Designing a Minibinder for a MaoC Family Dehydratase

The target is a MaoC family dehydratase from Pseudonocardia, or possibly one domain of it. Its site includes a strand, neighboring helices and the loops around them.

Target sequence: MTRTFSQQDMDDFGVASGGTGLIHTEPEFAAATPFGKTLVQGVYLLAVIEKELYARVPEWAARGSLEVKFVSPVTEGTPFTVEITDVDGGWEILAATPAGPAVVGAARLRPA

Starting binder, 71 residues: DIRIKIENDDEGVTITVKLDDDNTATIKYDAEAAKLFPEFLERGLSSRNELVKKFARSLHAAMKKLAGEYR

The two are predicted to dock like this:
């Protein structure tokens, strides 16, 4: 799946989550950083990935185990693509932007 | 890099946030609180359910504490 995050999306998430640092909520502040744009909250990216796993994996709520590493930030308006690939023992997670990988890891179901 | 592990089971949800071997935080939510985790994931925290909001705030606070000032 692919989506973007608008400034409104990130502002709403910030109010709900407490992720209201200036790097997430103030375009003028972000413009002065090397990133140039506001950054999507890391928990928001995680929520998107978990939603995809819940939809894909029937027993995810009962036995799901996800392990990811945040490797690059995602800026406002940048396409964010979540790819979940079947592998031996579970799934590989690659969430990326046009600039490269942003969140990488693996998912599995724990034994019943 | 920040590593996050989420484990789901019948007893609840365990979230581990790791900056490195010496800086790790773990948060556990019981099964009743964990039932709201899918709503959080689906609705992004724009939910009007206060327990879902509390869940999201607790997770975000743990990540912020572990990762320091950069979010």
């Amino acid at each position: 799946m692919t989506r973007t995050f608008s400034q409104q999306d990130m502002d709403d998430f910030g109010v709900a989550s407490g992720g209201t640092g200036l790097i997430h909520t103030e375009p003028e502040f972000a413009a002065a950083t090397p990133f140039g744009k506001t950054l999507v909250q890391g928990v928001y990216l995680l929520a998107v990935i978990e939603k995809e796993l819940y939809a894909r994996v029937p027993e995810w709520a009962a036995r799901g185990s996800l392990e990811v590493k945040f490797v690059s930030p995602v800026t406002e308006g940048t396409p964010f693509t979540v790819e979940i690939t079947d592998v031996d023992g579970g799934w590989e997670i690659l969430a990326a932007t046009p600039a490269g990988p942003a969140v990488v890891g693996a998912a599995r179901l724990r034994p019943a | 890099d920040i590593r996050i592990k989420i484990e789901n089971d019948d007893e609840g949800v365990t979230i581990t946030v790791k900056l490195d071997d010496d800086n790790t935080a773990t948060i556990k939510y019981d099964a009743e609180a964990a039932k709201l985790f899918p709503e959080f994931l689906e609705r992004g925290l724009s939910s009007r359910n206060e327990l879902v909001k509390k869940f999201a705030r607790s997770l975000h606070a743990a990540m912020k504490k572990l990762a320091g000032e950069y979010r």

All structures and binding effects here are computational predictions, not laboratory measurements. Each mutant is compared with the parent sequence, the best binder up to that point.

Q: The starting binder has no reliable pose, so its contacts are unknown. What does Ile2Leu + Glu69Pro do?

A: Predicted binding is improved, and this becomes the parent sequence. Leu2 makes a backbone hydrogen bond with target Phe70, while Pro69 grazes target Ile23 and His24. Either loop replacement could be helping the binder settle.

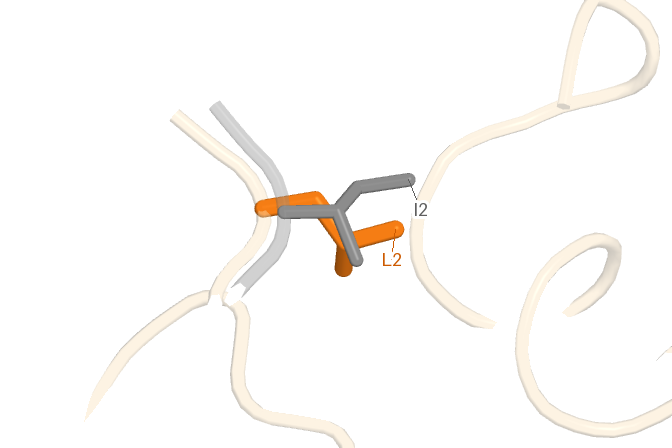
Ile2Leu, with no target residue near enough to draw; close-ups show old side chains in gray, new ones in orange and target residues in blue. Throughout, dashed lines are the polar contacts of just the one model drawn; the text goes by what most predictions agree on, which may be fewer bonds.

Q: In the binder's first strand, Ile6 packs against target Glu50 and Leu66 and pairs with the Leu66 backbone. How does Ile6Val fare?

A: Predicted binding is essentially unchanged, so the parent stays. Valine keeps the pairing and rests on target Leu46 and Glu50, apparently an even trade.

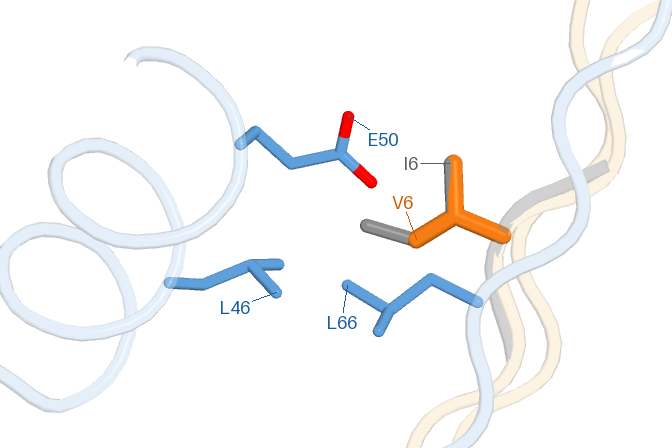
Ile6Val with target Leu46, Glu50 and Leu66.

Q: Binder Asp22 has no steady contact, Pro38 lies on target Tyr54, and Leu45 on target Ala16. What follows from Asp22Gly + Pro38Ala + Leu45Phe?

A: The mutant underperforms in silico and is dropped. Gly22 stays unengaged, Ala38 still meets Tyr54, and Phe45 reaches target Asp12, Phe13 and Tyr44. Added glycine and lost proline may loosen the binder, but neither is tested alone.

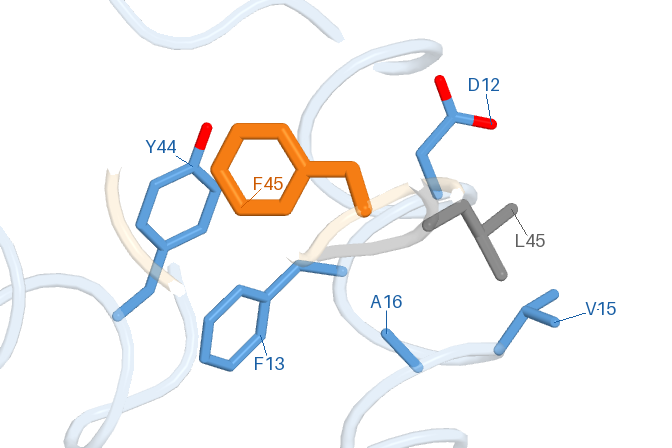
Leu45Phe with target Asp12, Phe13, Val15, Ala16 and Tyr44.

Q: Binder Leu2 pairs with the backbone of target Phe70, and Lys53, in the second helix, brushes target Ala16. What about Leu2Trp + Lys53Leu?

A: The predicted loss is large, and the pair is discarded. No dependable pose remains, so contacts cannot show which replacement is responsible.

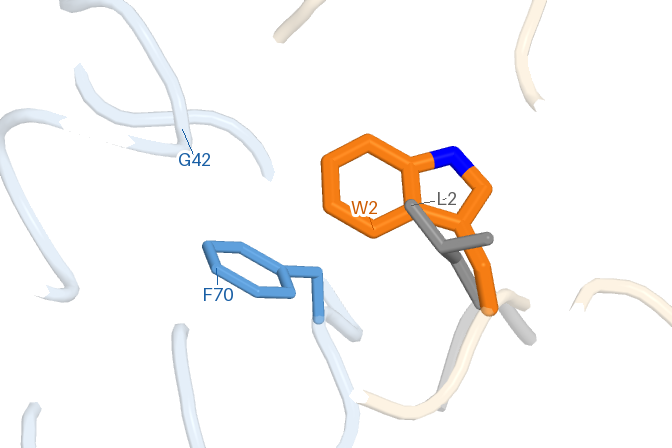
Leu2Trp with target Gly42 and Phe70.

Q: Asp10, in a binder loop, only skims target Ala62. Does Asp10Gly matter?

A: Predicted affinity holds about level, and the parent is retained. Glycine forms backbone hydrogen bonds with target Ala61 and Ala62, perhaps offsetting the cost of a floppier loop.

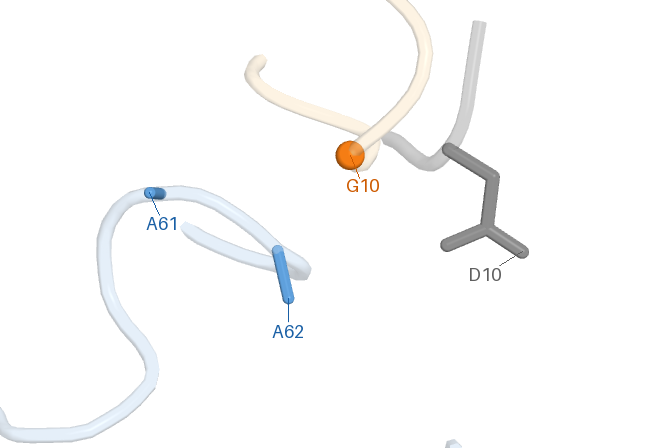
Asp10Gly with target Ala61 and Ala62.

Q: Binder Ile4, in the first strand, packs against target Leu46 and Phe70 and pairs with target Val68. What does Ile4Val do?

A: It outperforms in silico and is carried forward. Valine keeps the backbone pairing and the Phe70 contact, though it leaves Leu46 in this model. A smaller beta-branched side chain may let the strand seat more comfortably.

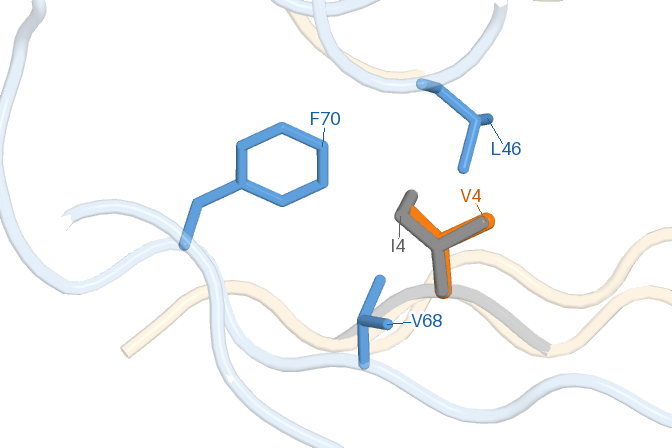
Ile4Val with target Leu46, Val68 and Phe70.

Q: Binder Asp9 grazes target Ala62 and Arg110. In the first helix, Leu41 lies on target Ala47 and Lys51, and Glu42 brushes Lys51. How does Asp9Glu + Leu41Val + Glu42Asp compare?

A: Predicted affinity rises, and all three join the parent sequence. Glu9 remains peripheral. Val41 adds packing on target Val48 and a backbone hydrogen bond to target Arg3, while Asp42 forms a salt bridge with Lys51. Nonpolar packing beside a charge pair plausibly suits this target helix, though the credit cannot be divided.

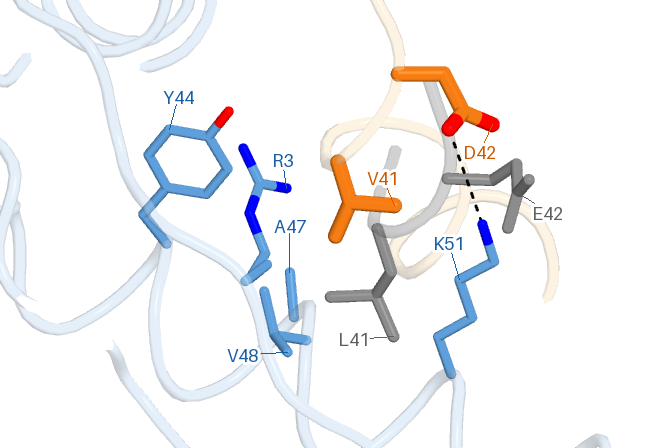
Leu41Val + Glu42Asp, the old binder laid onto the new pose, with target Arg3, Tyr44, Ala47, Val48 and Lys51.

Q: Binder Asp10 now lightly touches target Ala61 and Ala62. What happens with Asp10Leu?

A: Predicted binding is sharply reduced, so aspartate stays. Leucine packs on Ala62, which does not explain the loss. Since glycine was tolerated, the loop may favor residues that turn easily over a bulky hydrophobic one.

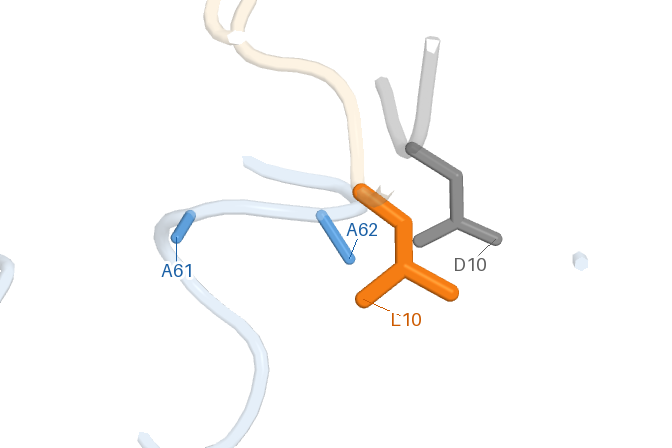
Asp10Leu with target Ala61 and Ala62.

Q: Lys35, in the binder's first helix, rests on target Ala61. What is the effect of Lys35Met?

A: A predicted loss leaves the parent in place. Methionine keeps Ala61 and adds target Tyr54, so the contacts offer no explanation. This spot may prefer a charged, water-friendly tip.

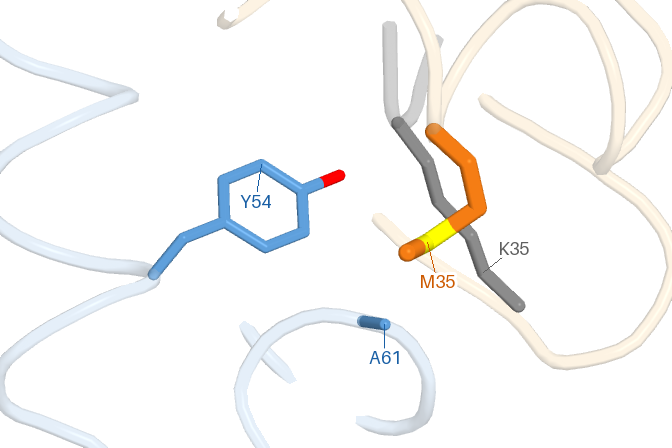
Lys35Met with target Tyr54 and Ala61.

Q: Binder Asp1 lies against target Lys69 and Val71, and Leu45 now just grazes target Ala16. How does Asp1Met + Leu45Phe perform?

A: It brings a predicted gain and becomes the parent sequence. Both positions keep their partners, while binder Asn8 gains a hydrogen bond to the target Trp60 backbone and binder Glu9 packs on target Arg110. Methionine may suit Val71 and the hydrocarbon stem of Lys69, but its effect is not isolated.

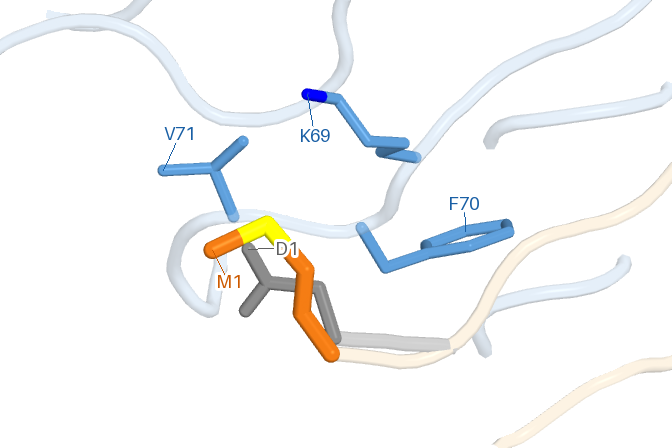
Asp1Met with target Lys69, Phe70 and Val71.

Q: Gly12, in the binder's second strand, has no lasting contact, while Tyr70, in its tail, packs against target Ile23, Phe35 and Leu39. What comes of Gly12Ile + Tyr70Trp?

A: Predicted affinity falls, and neither is kept. Ile12 finds no partner and Trp70 loses Leu39. The larger ring may fit this hydrophobic patch poorly, or isoleucine may disturb the binder's fold.

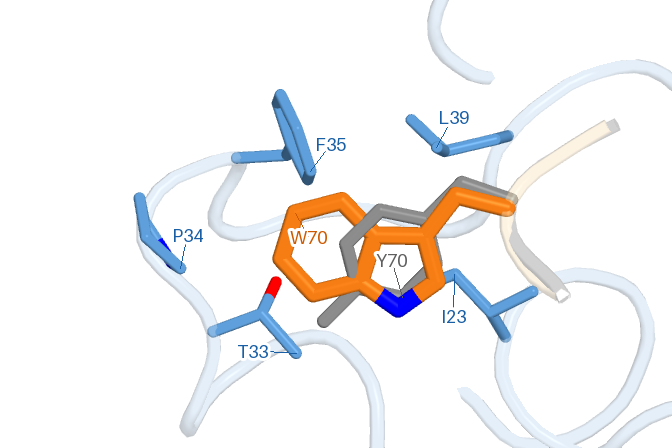
Tyr70Trp with target Ile23, Thr33, Pro34, Phe35 and Leu39.

Q: Binder Ile6 contacts target Glu50 and Leu66. In the second helix, Arg57 hydrogen-bonds to the target Ala16 backbone and packs on target Ser17, and His60 covers target Gly19. What does Ile6Val + Arg57Lys + His60Gln do?

A: It underperforms badly in silico and is set aside. Val6 adds target Leu46, Lys57 shifts to target Ser17 and Gly18, and Gln60 adds target Val43. The Asn8 bond to target Trp60 and the Glu9 packing on target Arg110 disappear, suggesting a shifted strand.

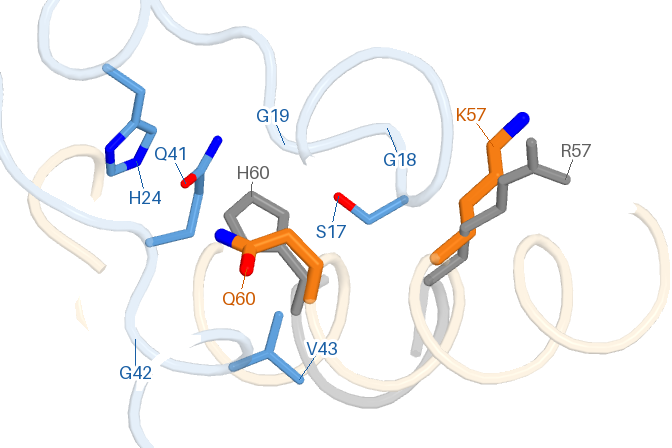
Arg57Lys + His60Gln with target Ser17, Gly18, Gly19, His24, Gln41, Gly42 and Val43.

Q: Binder Arg57 engages target Ala16 and Ser17, and Tyr70 sits on target Ile23, Phe35 and Leu39. How does Arg57Lys + Tyr70Trp fare?

A: Predicted binding is greatly reduced, and the parent stands. Lys57 touches both partners without the hydrogen bond, and Trp70 retains only Leu39. Both Trp70 mutants cover less of the patch, which hints that tyrosine fits better.

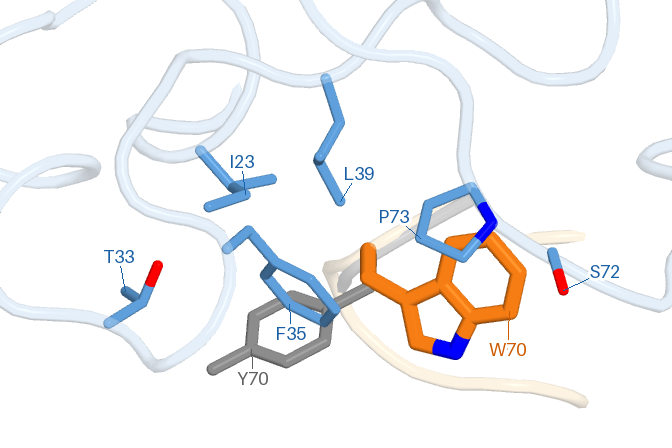
Tyr70Trp with target Ile23, Thr33, Phe35, Leu39, Ser72 and Pro73.

Q: With binder Ile6 against target Glu50 and Leu66, and His60 on target Gly19, what does Ile6Val + His60Gln give?

A: The result is a large predicted loss, and it is not adopted. Val6 adds target Leu46, and Gln60 spreads onto target Ser17 and Val43, but the target Trp60 and Arg110 contacts again lapse. Arg57Lys is therefore not needed for such a loss. His60Gln is a suspect, although Ile6Val was neutral only in an earlier parent.

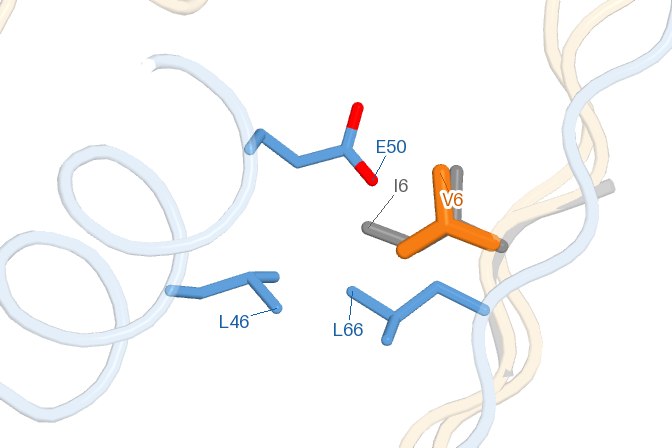
Ile6Val with target Leu46, Glu50 and Leu66.

Q: Binder Phe45 skims target Ala16, and Leu59, in the second helix, packs on target Val43. What about Phe45Arg + Leu59Ile?

A: Predicted binding is about the same, so the parent remains. Arg45 forms a salt bridge with target Asp12, and Ile59 adds target Leu46. Position 45 seems permissive, unless the two effects cancel.

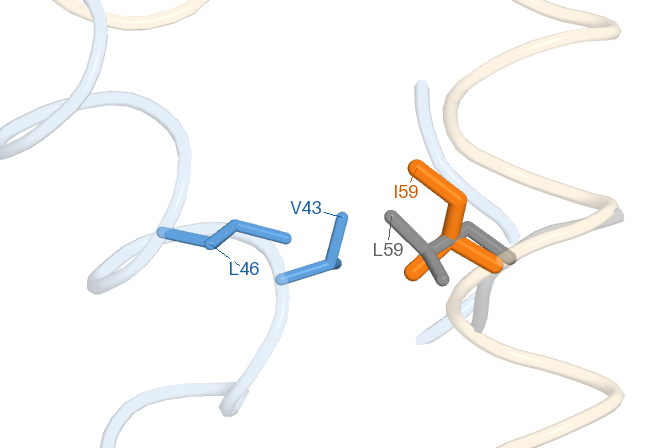
Leu59Ile with target Val43 and Leu46.

Q: Binder Met1 lies on target Lys69 and Val71, and Met63, in the second helix, on target Gly42 and Phe70. What follows from Met1Ile + Met63Gln?

A: Predicted affinity falls steeply, and both methionines stay. Ile1 loses Val71, while Gln63 leaves its partners to pack on target Val43 and hydrogen-bond to its backbone. Giving up nonpolar packing at either position could be the cause.

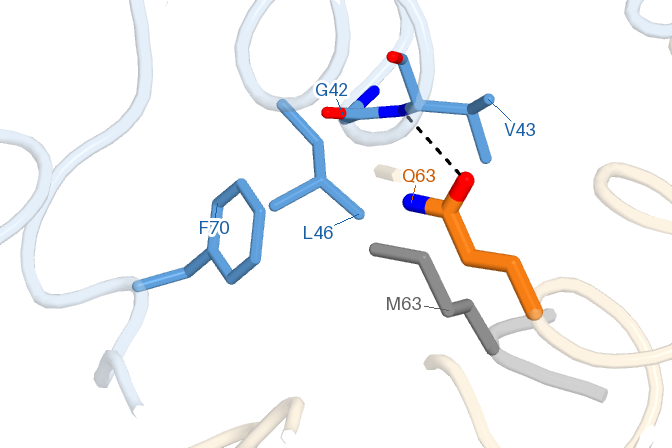
Met63Gln with target Gly42, Val43, Leu46 and Phe70.

Q: Binder Ile6 meets target Glu50 and Leu66, Asp10 brushes target Ala62 and Arg110, and Ile27, in the third strand, has no steady contact. How does Ile6Val + Asp10Pro + Ile27Val compare?

A: This mutant underperforms by a wide margin in silico and is dropped. Val6 packs on target Leu46, Glu50 and Leu66, Pro10 on Ala62, and Val27 stays unengaged. The Trp60 and Arg110 contacts of binder Asn8 and Glu9 vanish. Proline may distort the loop, though the valines could contribute.

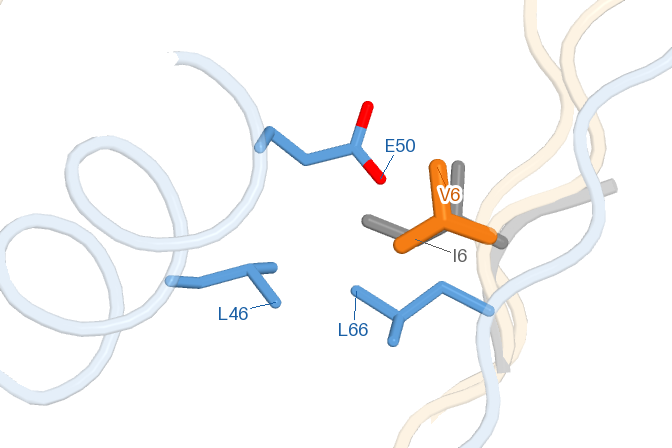
Ile6Val with target Leu46, Glu50 and Leu66.

The best design carries Asp1Met + Ile2Leu + Ile4Val + Asp9Glu + Leu41Val + Glu42Asp + Leu45Phe + Glu69Pro. It far outperforms the start in silico and has a confidently modelled interface.

Final sequence: MLRVKIENEDEGVTITVKLDDDNTATIKYDAEAAKLFPEFVDRGFSSRNELVKKFARSLHAAMKKLAGPYR

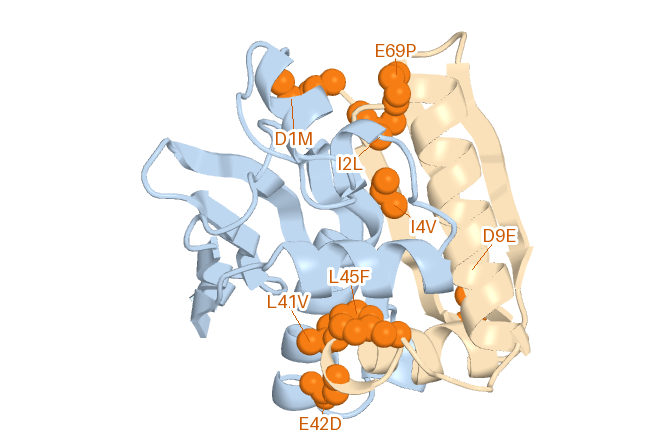
The final complex, target in pale blue and binder in pale orange, with side chains that differ from the start as orange spheres.

The predictions favor a binder whose residues 2, 4, 6 and 8 pair by backbone with target Phe70, Val68, Leu66 and Gly64. Along that strand, they favor compact valine at 4, the clearest single gain, with methionine at 1, isoleucine at 6 and Glu7 facing target Arg108.

The binder's first helix offers nonpolar Phe37, Pro38 and Val41 to the target surface from Val43 to Tyr54, with acidic Asp42 opposite target Lys51. Its second helix places Arg57 and His60 against target Ala16 to Gly19 and nonpolar Met63 against target Phe70, while binder Tyr70 covers target Ile23, Phe35 and Leu39.

The predictions disfavor leucine at binder position 10 and methionine at 35. Tryptophan at 2 or 70, lysine at 57 and glutamine at 60 or 63 also look risky, although they appear only in combinations. Extra contacts alone do not ensure a predicted gain.